# Tuning a minibinder against an Actinomycetes protein-tyrosine-phosphatase

The target is a protein-tyrosine-phosphatase from Actinomycetes.

Target sequence: MPTPYRILMICTGNICRSIMAEIIVREEAAARGLDPSTIEIRSAGVSTEETGNGIDYRAQGELARAGYPTPVHRAHQATRAELSQADLILAMTTGHVWGLERLCQRFGLHNLPVLLFRTFDDVCNPQRIITTEVADQILDVEDPWYGGPQDFVTTRETLERCAPAIVDYVEQQLSR

Starting minibinder: SNLRKAIEAFDRLKENWIPGDDIAAHKTDEYLGHLIHKTKDPEERRQIIIIRKEAWAYVDANS

Here is the predicted structure of the unmutated complex.
């Protein structure tokens, strides 16, 4: 069996943004008939601070309210294997890109396929400019941790808005 | 001001920095990102973004 196309979603603690993105994009791929043998979507953090913890209850509640599955989850820091094996790494913010570079240096990894998640957001990036250099934080997925229920709604909506374009991109990569 | 808070956060990171304390680095980065999100003035936002980038440069140089 050939290996699937692997996406790794990255945020800080792997309890809010990256796990929400994993679930949302996985459901989009499934809706298109792409199974795990074709596309594998995982998430991790750049930090160890939440290791072993499940989905933040507020994020879990918003996912459930919107009709998504909320599987058992154990947060973890991205491993060397995950980083080296990913075909695409989607970082939630420019800070995650910088923190990921540090982690990769420790693992001796270079030139990994990292993009900002909102590269695929038609609202703030309609021209699909590919960059990890962001002067004004315009492609960042804001951390809902500091906010209330509406911030988790906004996060889910942002991730949902990007999901079709992410899956389109992967299908294009697979057709090469 | 949010800029003053950002400067103070970077100062605290530097004052308390222990090589390898990635949790402190990430907590500082997320807080700076939060301040940027809350800041409407374009010049103030830009200055905080510079501090955020400088904080990571500091961490890299002092690992």
């Amino acid at each position: 069996m050939p290996t699937p196309y692997r996406i790794l979603m990255i945020c800080t603690g792997n309890i809010c943004r990256s796990i929400m993105a994993e679930i949302i994009v996985r459901e989009e791929a499934a809706a298109r008939g792409l199974d795990p043998s074709t596309i594998e979507i995982r998430s991790a953090g750049v930090s160890t601070e939440e290791t072993g913890n499940g989905i933040d209850y507020r994020a879990q509640g918003e996912l459930a309210r919107a009709g998504y599955p909320t599987p058992v989850h154990r947060a973890h820091q991205a491993t060397r294997a995950e980083l080296s094996q990913a075909d695409l790494i989607l970082a939630m913010t420019t800070g995650h890109v910088w923190g990921l570079e540090r982690l990769c240096q420790r693992f001796g990894l270079h030139n990994l396929p990292v993009l900002l998640f909102r590269t695929f957001d038609d609202v703030c990036n309609p021209q699909r400019i590919i960059t990890t250099e962001v002067a004004d934080q315009i492609l960042d997925v804001e951390d809902p941790w500091y906010g209330g229920p509406q911030d988790f709604v906004t996060t889910r909506e942002t991730l949902e808005r990007c999901a079709p374009a992410i899956v389109d991109y992967v299908e294009q990569q697979l057709s090469r | 001001s949010n800029l003053r808070k950002a400067i103070e956060a970077f100062d605290r990171l530097k004052e308390n920095w222990i090589p390898g304390d990635d949790i402190a680095a990430h907590k500082t980065d997320e807080y700076l990102g939060h301040l940027i999100h809350k800041t409407k003035d374009p010049e103030e936002r830009r200055q905080i973004i510079i501090i955020r980038k400088e904080a990571w440069a500091y961490v890299d140089a002092n690992s």

All structures and outcomes here come from computational prediction, and none has been measured.

## The binder's second and third helices

For this binder, Asp29→Tyr + Ser63→Val is predicted to hinder binding severely. In the starting design, Asp29 on helix 2 rests against target Gly95, and the terminal Ser63 hydrogen-bonds to target Arg102. Tyrosine may be too bulky so near the target backbone, and valine has no hydroxyl, but the mutant cannot be placed reliably enough to check either idea. The starting design remains the incumbent.

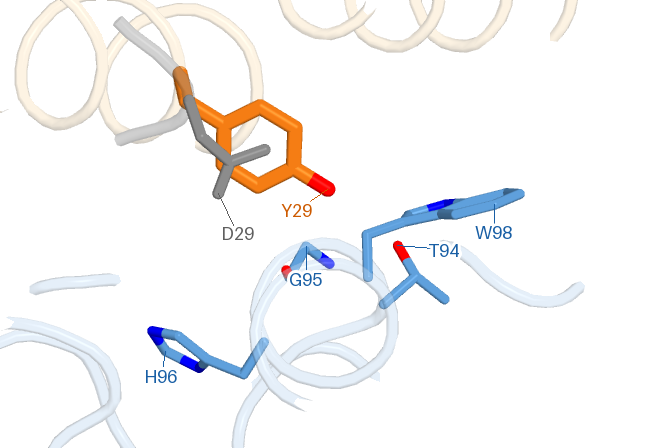
Asp29→Tyr near target Gly95, His96 and Trp98, with the old side chain gray, the new one orange and target residues blue. These views use one predicted model apiece and draw its polar contacts as dashes; the discussion ignores those that don't recur across predictions.

The His34→Leu + Lys53→Met change sharply decreases predicted affinity. His34 on helix 2 lies against target Tyr146, whereas leucine finds no lasting partner. On helix 3, methionine touches target Trp98 just as Lys53 does. The lost ring contact is the more visible suspect, although the mutations are not tested separately.

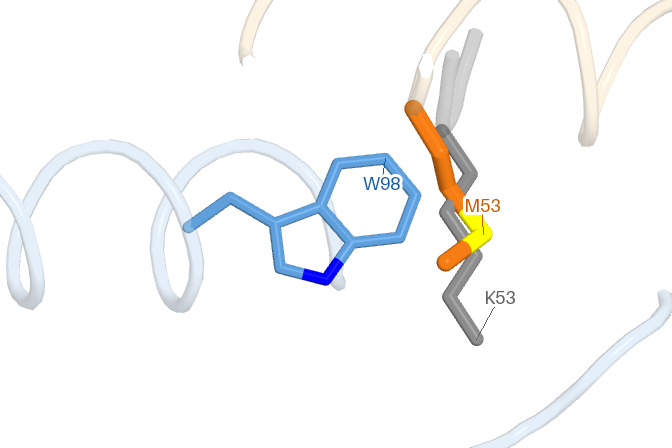
Lys53→Met beside target Trp98.

With Asp29→Thr + His34→Ile in place, modelled binding is much weaker than for the incumbent. Isoleucine still reaches target Tyr146, but threonine loses target Gly95. Binder His26 and Glu30 also stop packing against target Thr12, and binder Arg45 loses its hydrogen bond to the backbone of target Asp136. Two β-branched residues, which helices accommodate less easily, may alter how helix 2 sits.

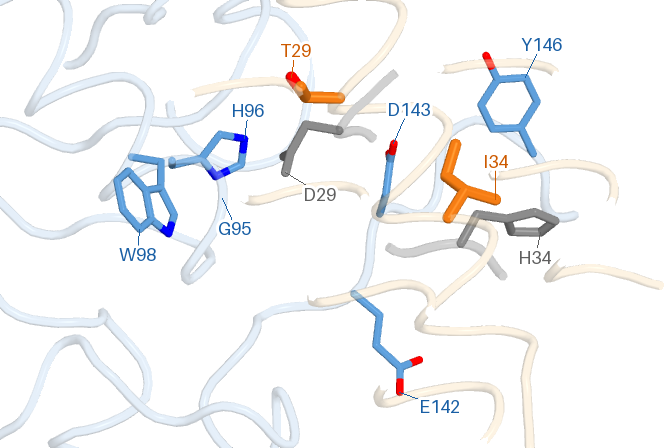
His34→Ile and Asp29→Thr, with target Gly95, Trp98 and Tyr146.

## Around target Thr48 and Tyr146

After Asp22→His, the binder shows a predicted gain in affinity. Asp22, early in helix 2, forms salt bridges with target Arg102 and Arg106. Histidine instead settles against target Ser47 and Thr48, hydrogen-bonding to both the side chain and backbone of Thr48. A polar ring plausibly suits this hydroxyl-rich loop well enough to repay the lost charge pairing. This mutant becomes the incumbent.

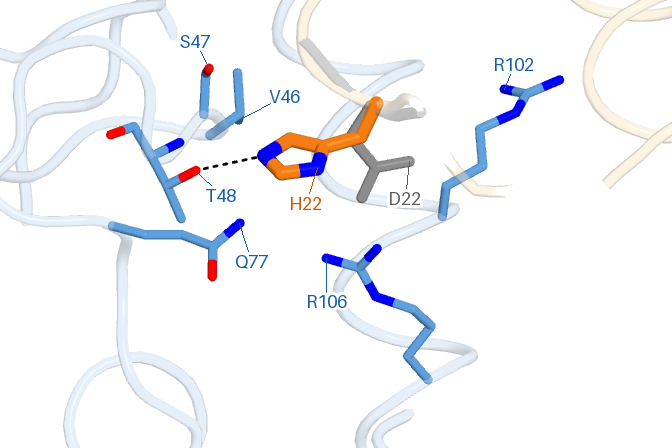
Asp22→His, with target Ser47, Thr48, Arg102 and Arg106.

Tyr31→Trp is predicted to be binding-neutral. Either ring at this helix 2 position leans on target Tyr146, and the larger indole finds no new partner. The incumbent keeps tyrosine.

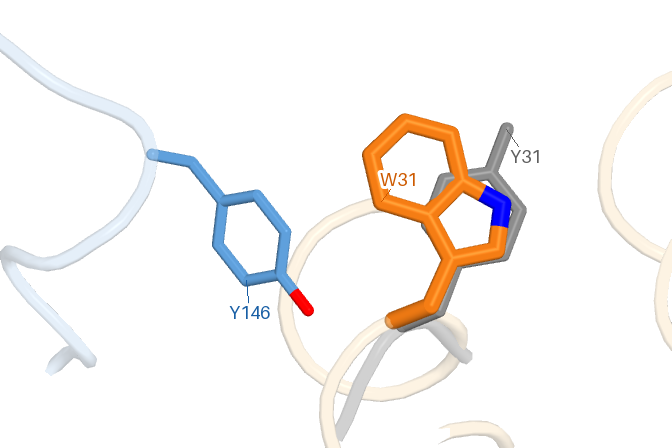
Tyr31→Trp next to target Tyr146.

The His37→Asn + Arg52→Val change greatly decreases computed affinity. In the incumbent, His37 contacts target Glu142, while Arg52 on helix 3 lies along target Trp98 and hydrogen-bonds to target Gln137. Both replacements are smaller and might fall short of these partners. The mutant has no dependable docked arrangement, however, so the cause stays open.

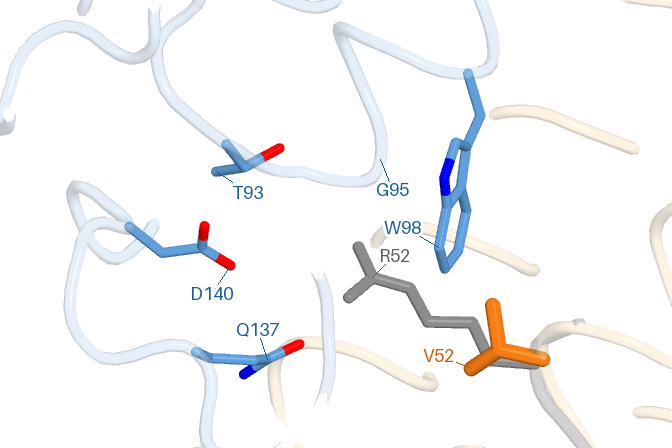
Arg52→Val laid onto the incumbent's pose, near target Trp98, Gln137 and Asp140.

With His26→Phe + Trp56→Arg in place, predicted binding is about the same as for the incumbent. Phenylalanine keeps His26's contacts with target Val46 and Ser47 and adds target Trp98 and Gly99. Binder Trp56 covers target Trp98, Gly99 and Arg102, of which arginine retains only Trp98. That target ring also exchanges binder Arg52 and Lys53 for Asp29, Val59 and Asp60. The tie could conceal opposing effects, and the pair is not adopted.

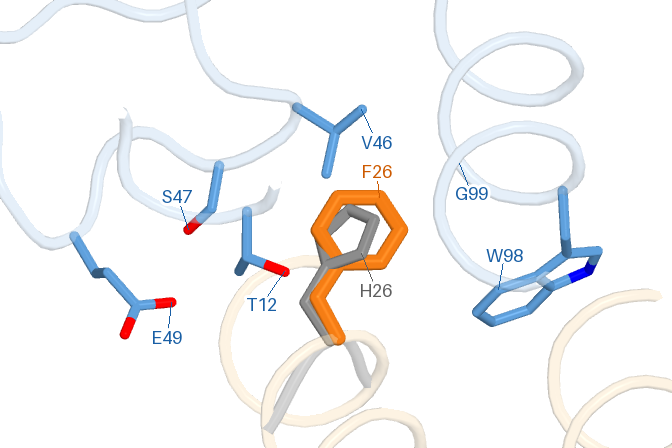
His26→Phe among target Val46, Ser47, Trp98 and Gly99.

After Tyr31→Gln, the binder is expected to match the incumbent's affinity. Glutamine only grazes target Tyr146, where tyrosine packs against it. Since neither enlarging nor removing the ring matters much, position 31 probably contributes little. Tyr31 stays.

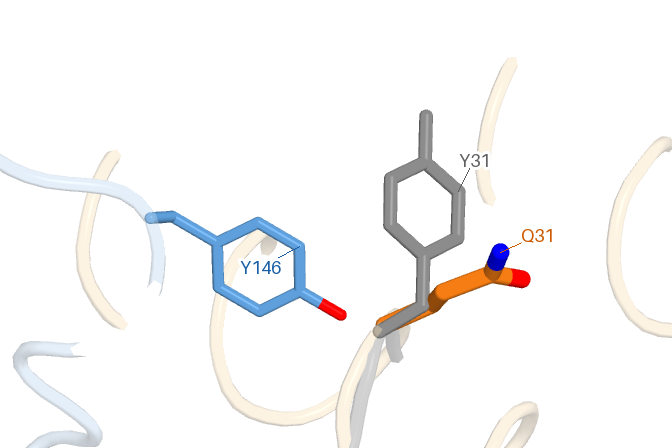
Tyr31→Gln next to target Tyr146.

For this binder, Ile18→Pro + His22→Asp is binding-neutral in the prediction. Loop position 18 has no persistent target contact with either side chain. Aspartate gives up target Ser47 and Thr48 and restores the salt bridges to target Arg102 and Arg106, while binder Val59 and Ser63 also engage Arg102. Reversing a favorable mutation might be expected to cost something. Proline could compensate by stiffening the loop, but the contacts do not settle this. The incumbent retains Ile18 and His22.

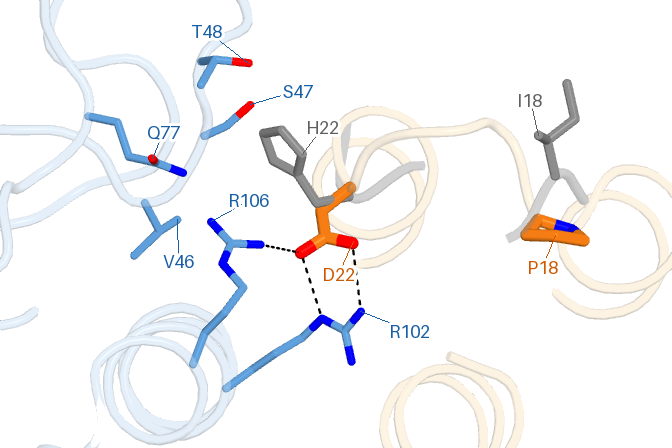
His22→Asp and Ile18→Pro, with target Thr48, Arg102 and Arg106.

## Around target Thr12 and Arg17

The Glu30→Gln + Asp60→Gln change decreases predicted affinity drastically. Binder Glu30 hydrogen-bonds to target Thr12 and His96 and forms a salt bridge with target Arg17, despite the like charge of target Asp143 nearby. Binder Asp60 pairs with target Arg102. Glutamine can hydrogen-bond but carries no charge, so losing the salt bridges is a reasonable explanation. No trustworthy complex emerges, and the blame cannot be divided.

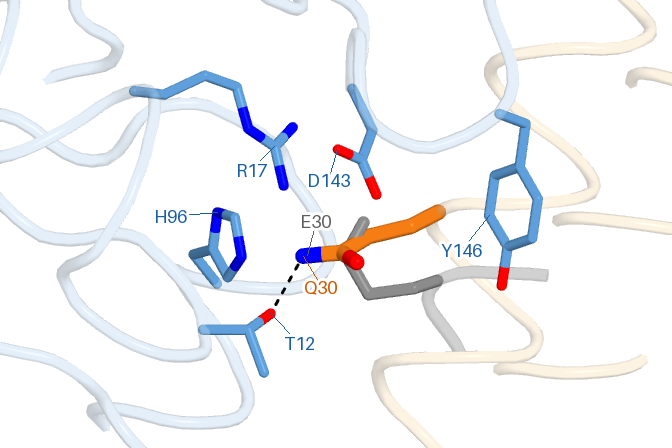
Glu30→Gln among target Thr12, Arg17, His96 and Asp143.

With His26→Thr + Arg45→Lys in place, computed binding is far weaker. Threonine touches target Thr12 in place of Val46 and Ser47. Lysine, on helix 3, loses both the packing and the backbone hydrogen bond that Arg45 makes with target Asp136. Shorter reach at either position could be responsible, and a new hydrogen bond from binder His37 to target Glu142 does not make up for it.

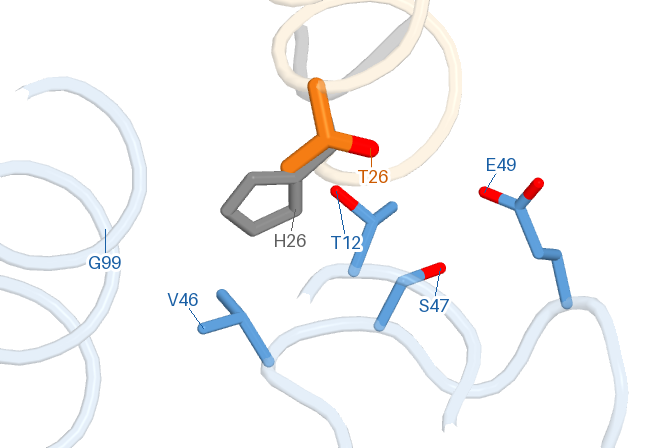
His26→Thr near target Thr12, Val46 and Ser47.

## The target's Trp98 helix and Gln137 loop

After Lys53→Trp, the binder shows a predicted loss in affinity. Both side chains contact target Trp98, so the indole brings no new partner. Meanwhile, target Gln137 packs against binder Arg52 instead of Ile36. The bulky ring may nudge the helices out of position, though the contacts give no clear cause.

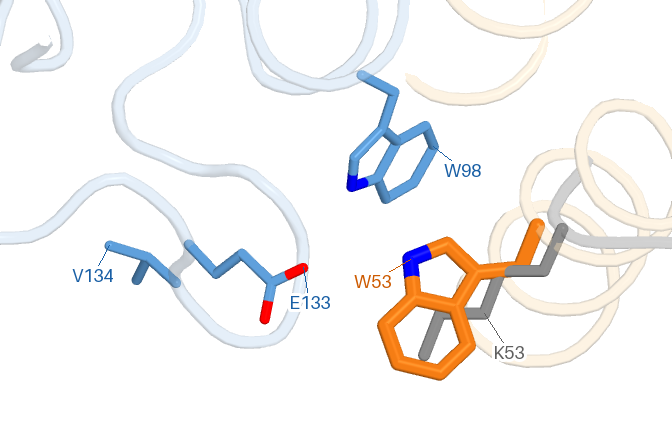
Lys53→Trp, with target Trp98, Glu133 and Val134.

Trp56→Arg + Ser63→Gln is predicted to help binding. Arginine again keeps target Trp98 while giving up Gly99 and Arg102. Gln63 just brushes target Arg102 and Gln105, where the incumbent's serine has no stable contact. Binder His26, Asp29 and Val59 now gather around target Trp98 as Arg52 and Lys53 leave it.

A similar rearrangement appears in the earlier Arg56 mutant, suggesting that a flexible side chain here lets the target's ring nestle between the binder helices. Neither mutation is tested alone, so the gain belongs to the pair, and both enter the incumbent.

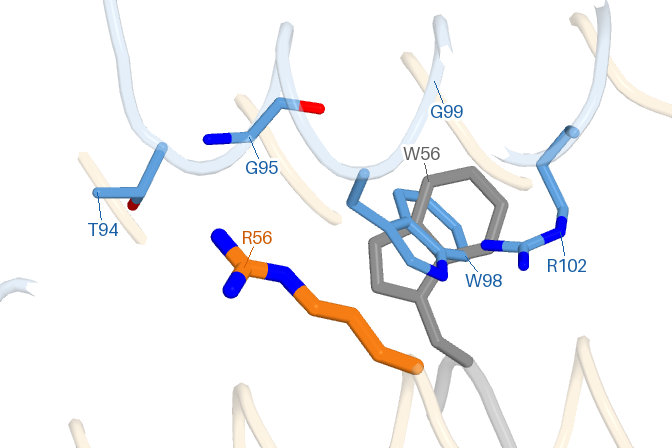
Trp56→Arg beside target Thr94, Trp98, Gly99 and Arg102.

The Ile23→Ala + Ile36→Lys change strongly decreases modelled affinity. Binder Ile23 rests on target Glu49, whereas alanine hardly reaches it or Ser47. Lysine replaces Ile36's packing against target Gln137 with a hydrogen bond to its backbone, and adds a salt bridge to target Glu142. However, binder His22 loses its Ser47 contact and Thr48 hydrogen bonds, and binder Glu30 ends up near the like-charged Glu142. The new polar contacts apparently cannot offset these wider changes.

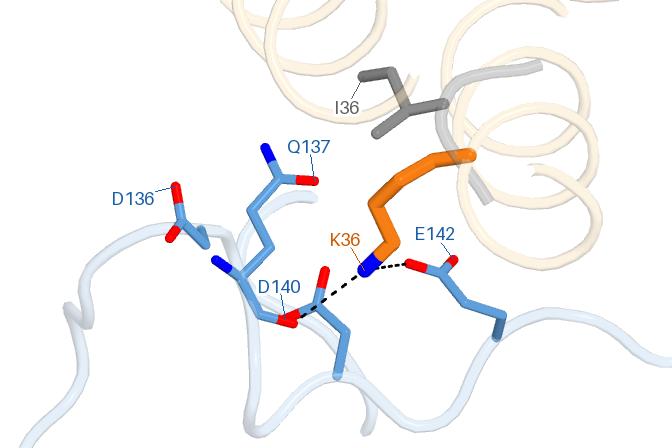
Ile36→Lys near target Gln137, Asp140 and Glu142.

## Helix 2 and the target's Val46–Glu49 loop

With His26→Phe alone in place, predicted binding is weaker than for the incumbent. Histidine touches target Thr12, Val46, Ser47 and Trp98. Phenylalanine trades Thr12 for Gly99, and the salt bridge between binder Lys27 and target Glu49 disappears. This partly polar site seems to prefer the smaller, polar ring. The result also suggests that Phe26 masks a benefit from Arg56 in their earlier tie.

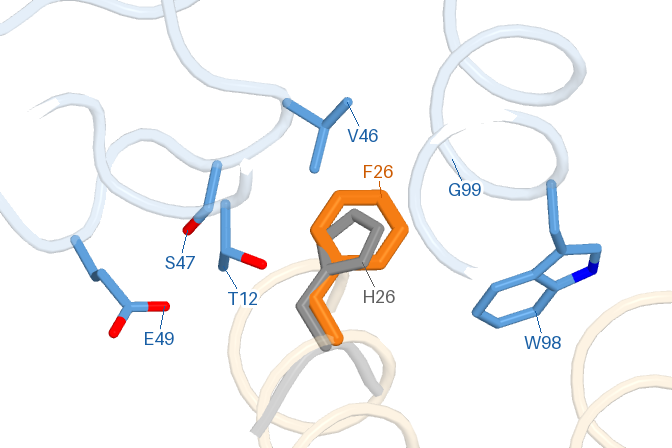
His26→Phe, with target Thr12, Glu49, Trp98 and Gly99.

After Ile23→Tyr + Arg56→His, the binder shows a large loss in computed affinity. Tyrosine makes only glancing contact with target Glu49, against which isoleucine packs, while histidine preserves position 56's contact with target Trp98. Binder His22 again loses its hydrogen bonds to target Thr48 and now touches target Arg106. That recurrence hints that Ile23 helps seat its neighbor, though His56 may share the blame.

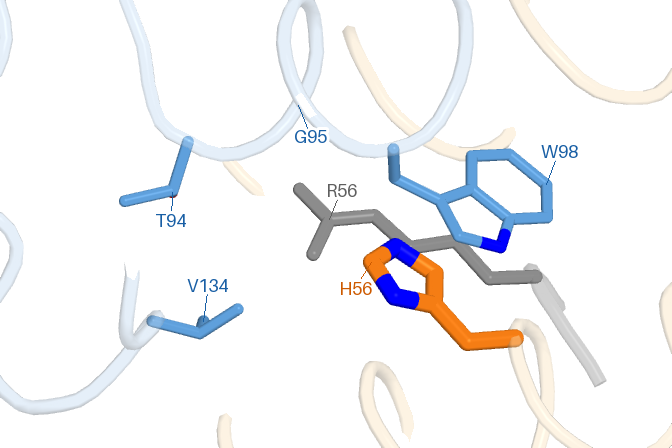
Arg56→His near target Thr94, Gly95 and Trp98.

For this binder, Ile23→His + Glu30→Arg is predicted to hinder binding badly. His23 keeps the contact with target Glu49 and adds a hydrogen bond to target Ser47, yet binder His22 once more loses its bonds to target Thr48. Arg30 forfeits glutamate's hydrogen bonds to target Thr12 and His96 and brings a positive charge next to target Arg17. It does pair with target Asp143 and touch Trp145, but the repulsion and lost bonds probably outweigh those gains.

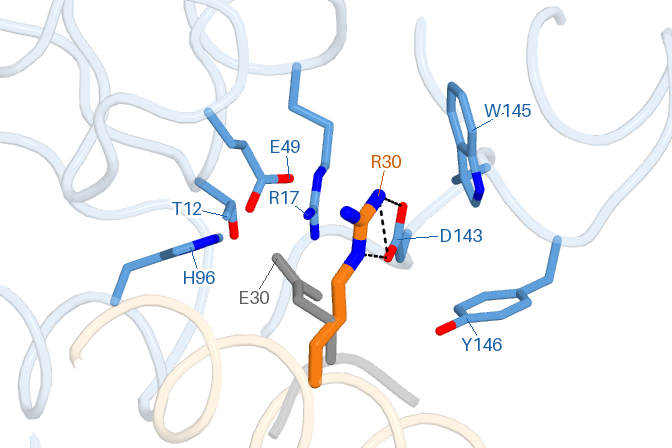
Glu30→Arg among target Arg17, His96, Asp143 and Trp145.

The Lys27→Gln + Arg52→Gln change increases predicted affinity. On helix 2, Lys27's salt bridge with target Glu49 becomes a hydrogen bond. On helix 3, Gln52 only skims target Gln137, which loses its hydrogen bonds to both Arg52 and the backbone of binder Gly33. Binder Asp60 gains packing against target Trp98. These contacts do not readily explain the gain; one possibility is that neutral side chains cost less to withdraw from water. Both mutations join the incumbent.

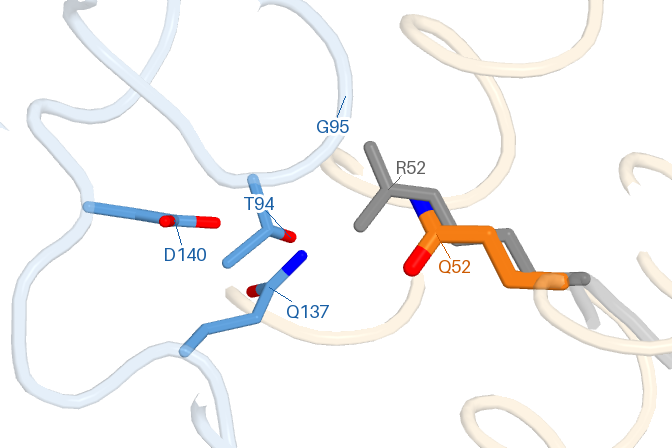
Arg52→Gln, with target Thr94, Gln137 and Asp140.

With Ala25→Phe + His26→Tyr in place, modelled binding is weaker than for the incumbent. Phenylalanine contacts target Trp98, as alanine already does. Tyrosine keeps target Val46, Ser47 and Trp98 and adds Thr12 and Gly99, but binder Asp29 loses its place against Trp98. Two larger side chains may crowd this patch, and neither is kept.

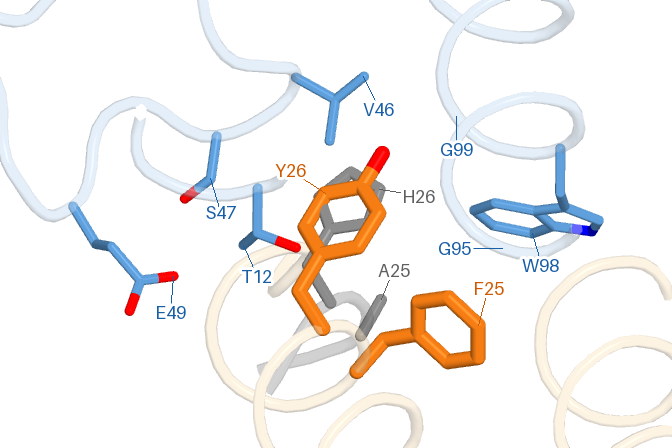
His26→Tyr and Ala25→Phe near target Thr12, Val46, Ser47 and Trp98.

## The interface as a whole

The best design carries Asp22→His + Lys27→Gln + Arg52→Gln + Trp56→Arg + Ser63→Gln. It is predicted to bind far better than the start, and its interface is modelled with confidence.

Final sequence: SNLRKAIEAFDRLKENWIPGDHIAAHQTDEYLGHLIHKTKDPEERRQIIIIQKEARAYVDANQ

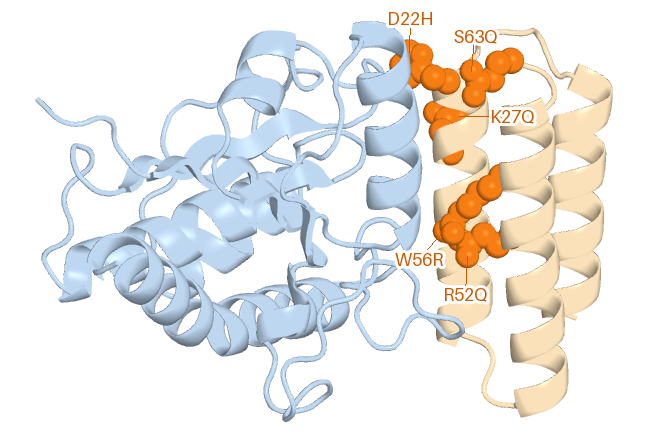
The final complex, with the target pale blue, the binder pale orange and side chains that differ from the start as orange spheres.

Along the target's Val46–Glu49 loop, the predictions favor polar rings on the binder: His22 to hydrogen-bond with Thr48, and His26 against Val46 and Ser47. Ile23 appears to support this arrangement, since every mutant replacing it loses the His22 hydrogen bonds. Neutral glutamines at binder positions 27 and 52 are favored as a pair.

Target Trp98 is best surrounded by binder Ala25, His26, Asp29, Arg56, Val59 and Asp60. In the final model, Arg56 also hydrogen-bonds to target Thr94, and Asp60 to Trp98 itself.

On the evidence of paired mutations only, the predictions also favor acids at binder positions 30 and 60, facing target Arg17 and Arg102. The same caution applies to keeping binder His34, Ile36, His37 and Arg45 against target Tyr146, Gln137, Glu142 and Asp136, respectively. Binder position 31 is tolerant.

The predictions argue against phenylalanine at binder position 26 and tryptophan at 53, and less directly against bulky rings at 25 or 29 and a neutral or positive residue at 30. Throughout, they tend to reward a good fit across both helices over an extra local contact that displaces others.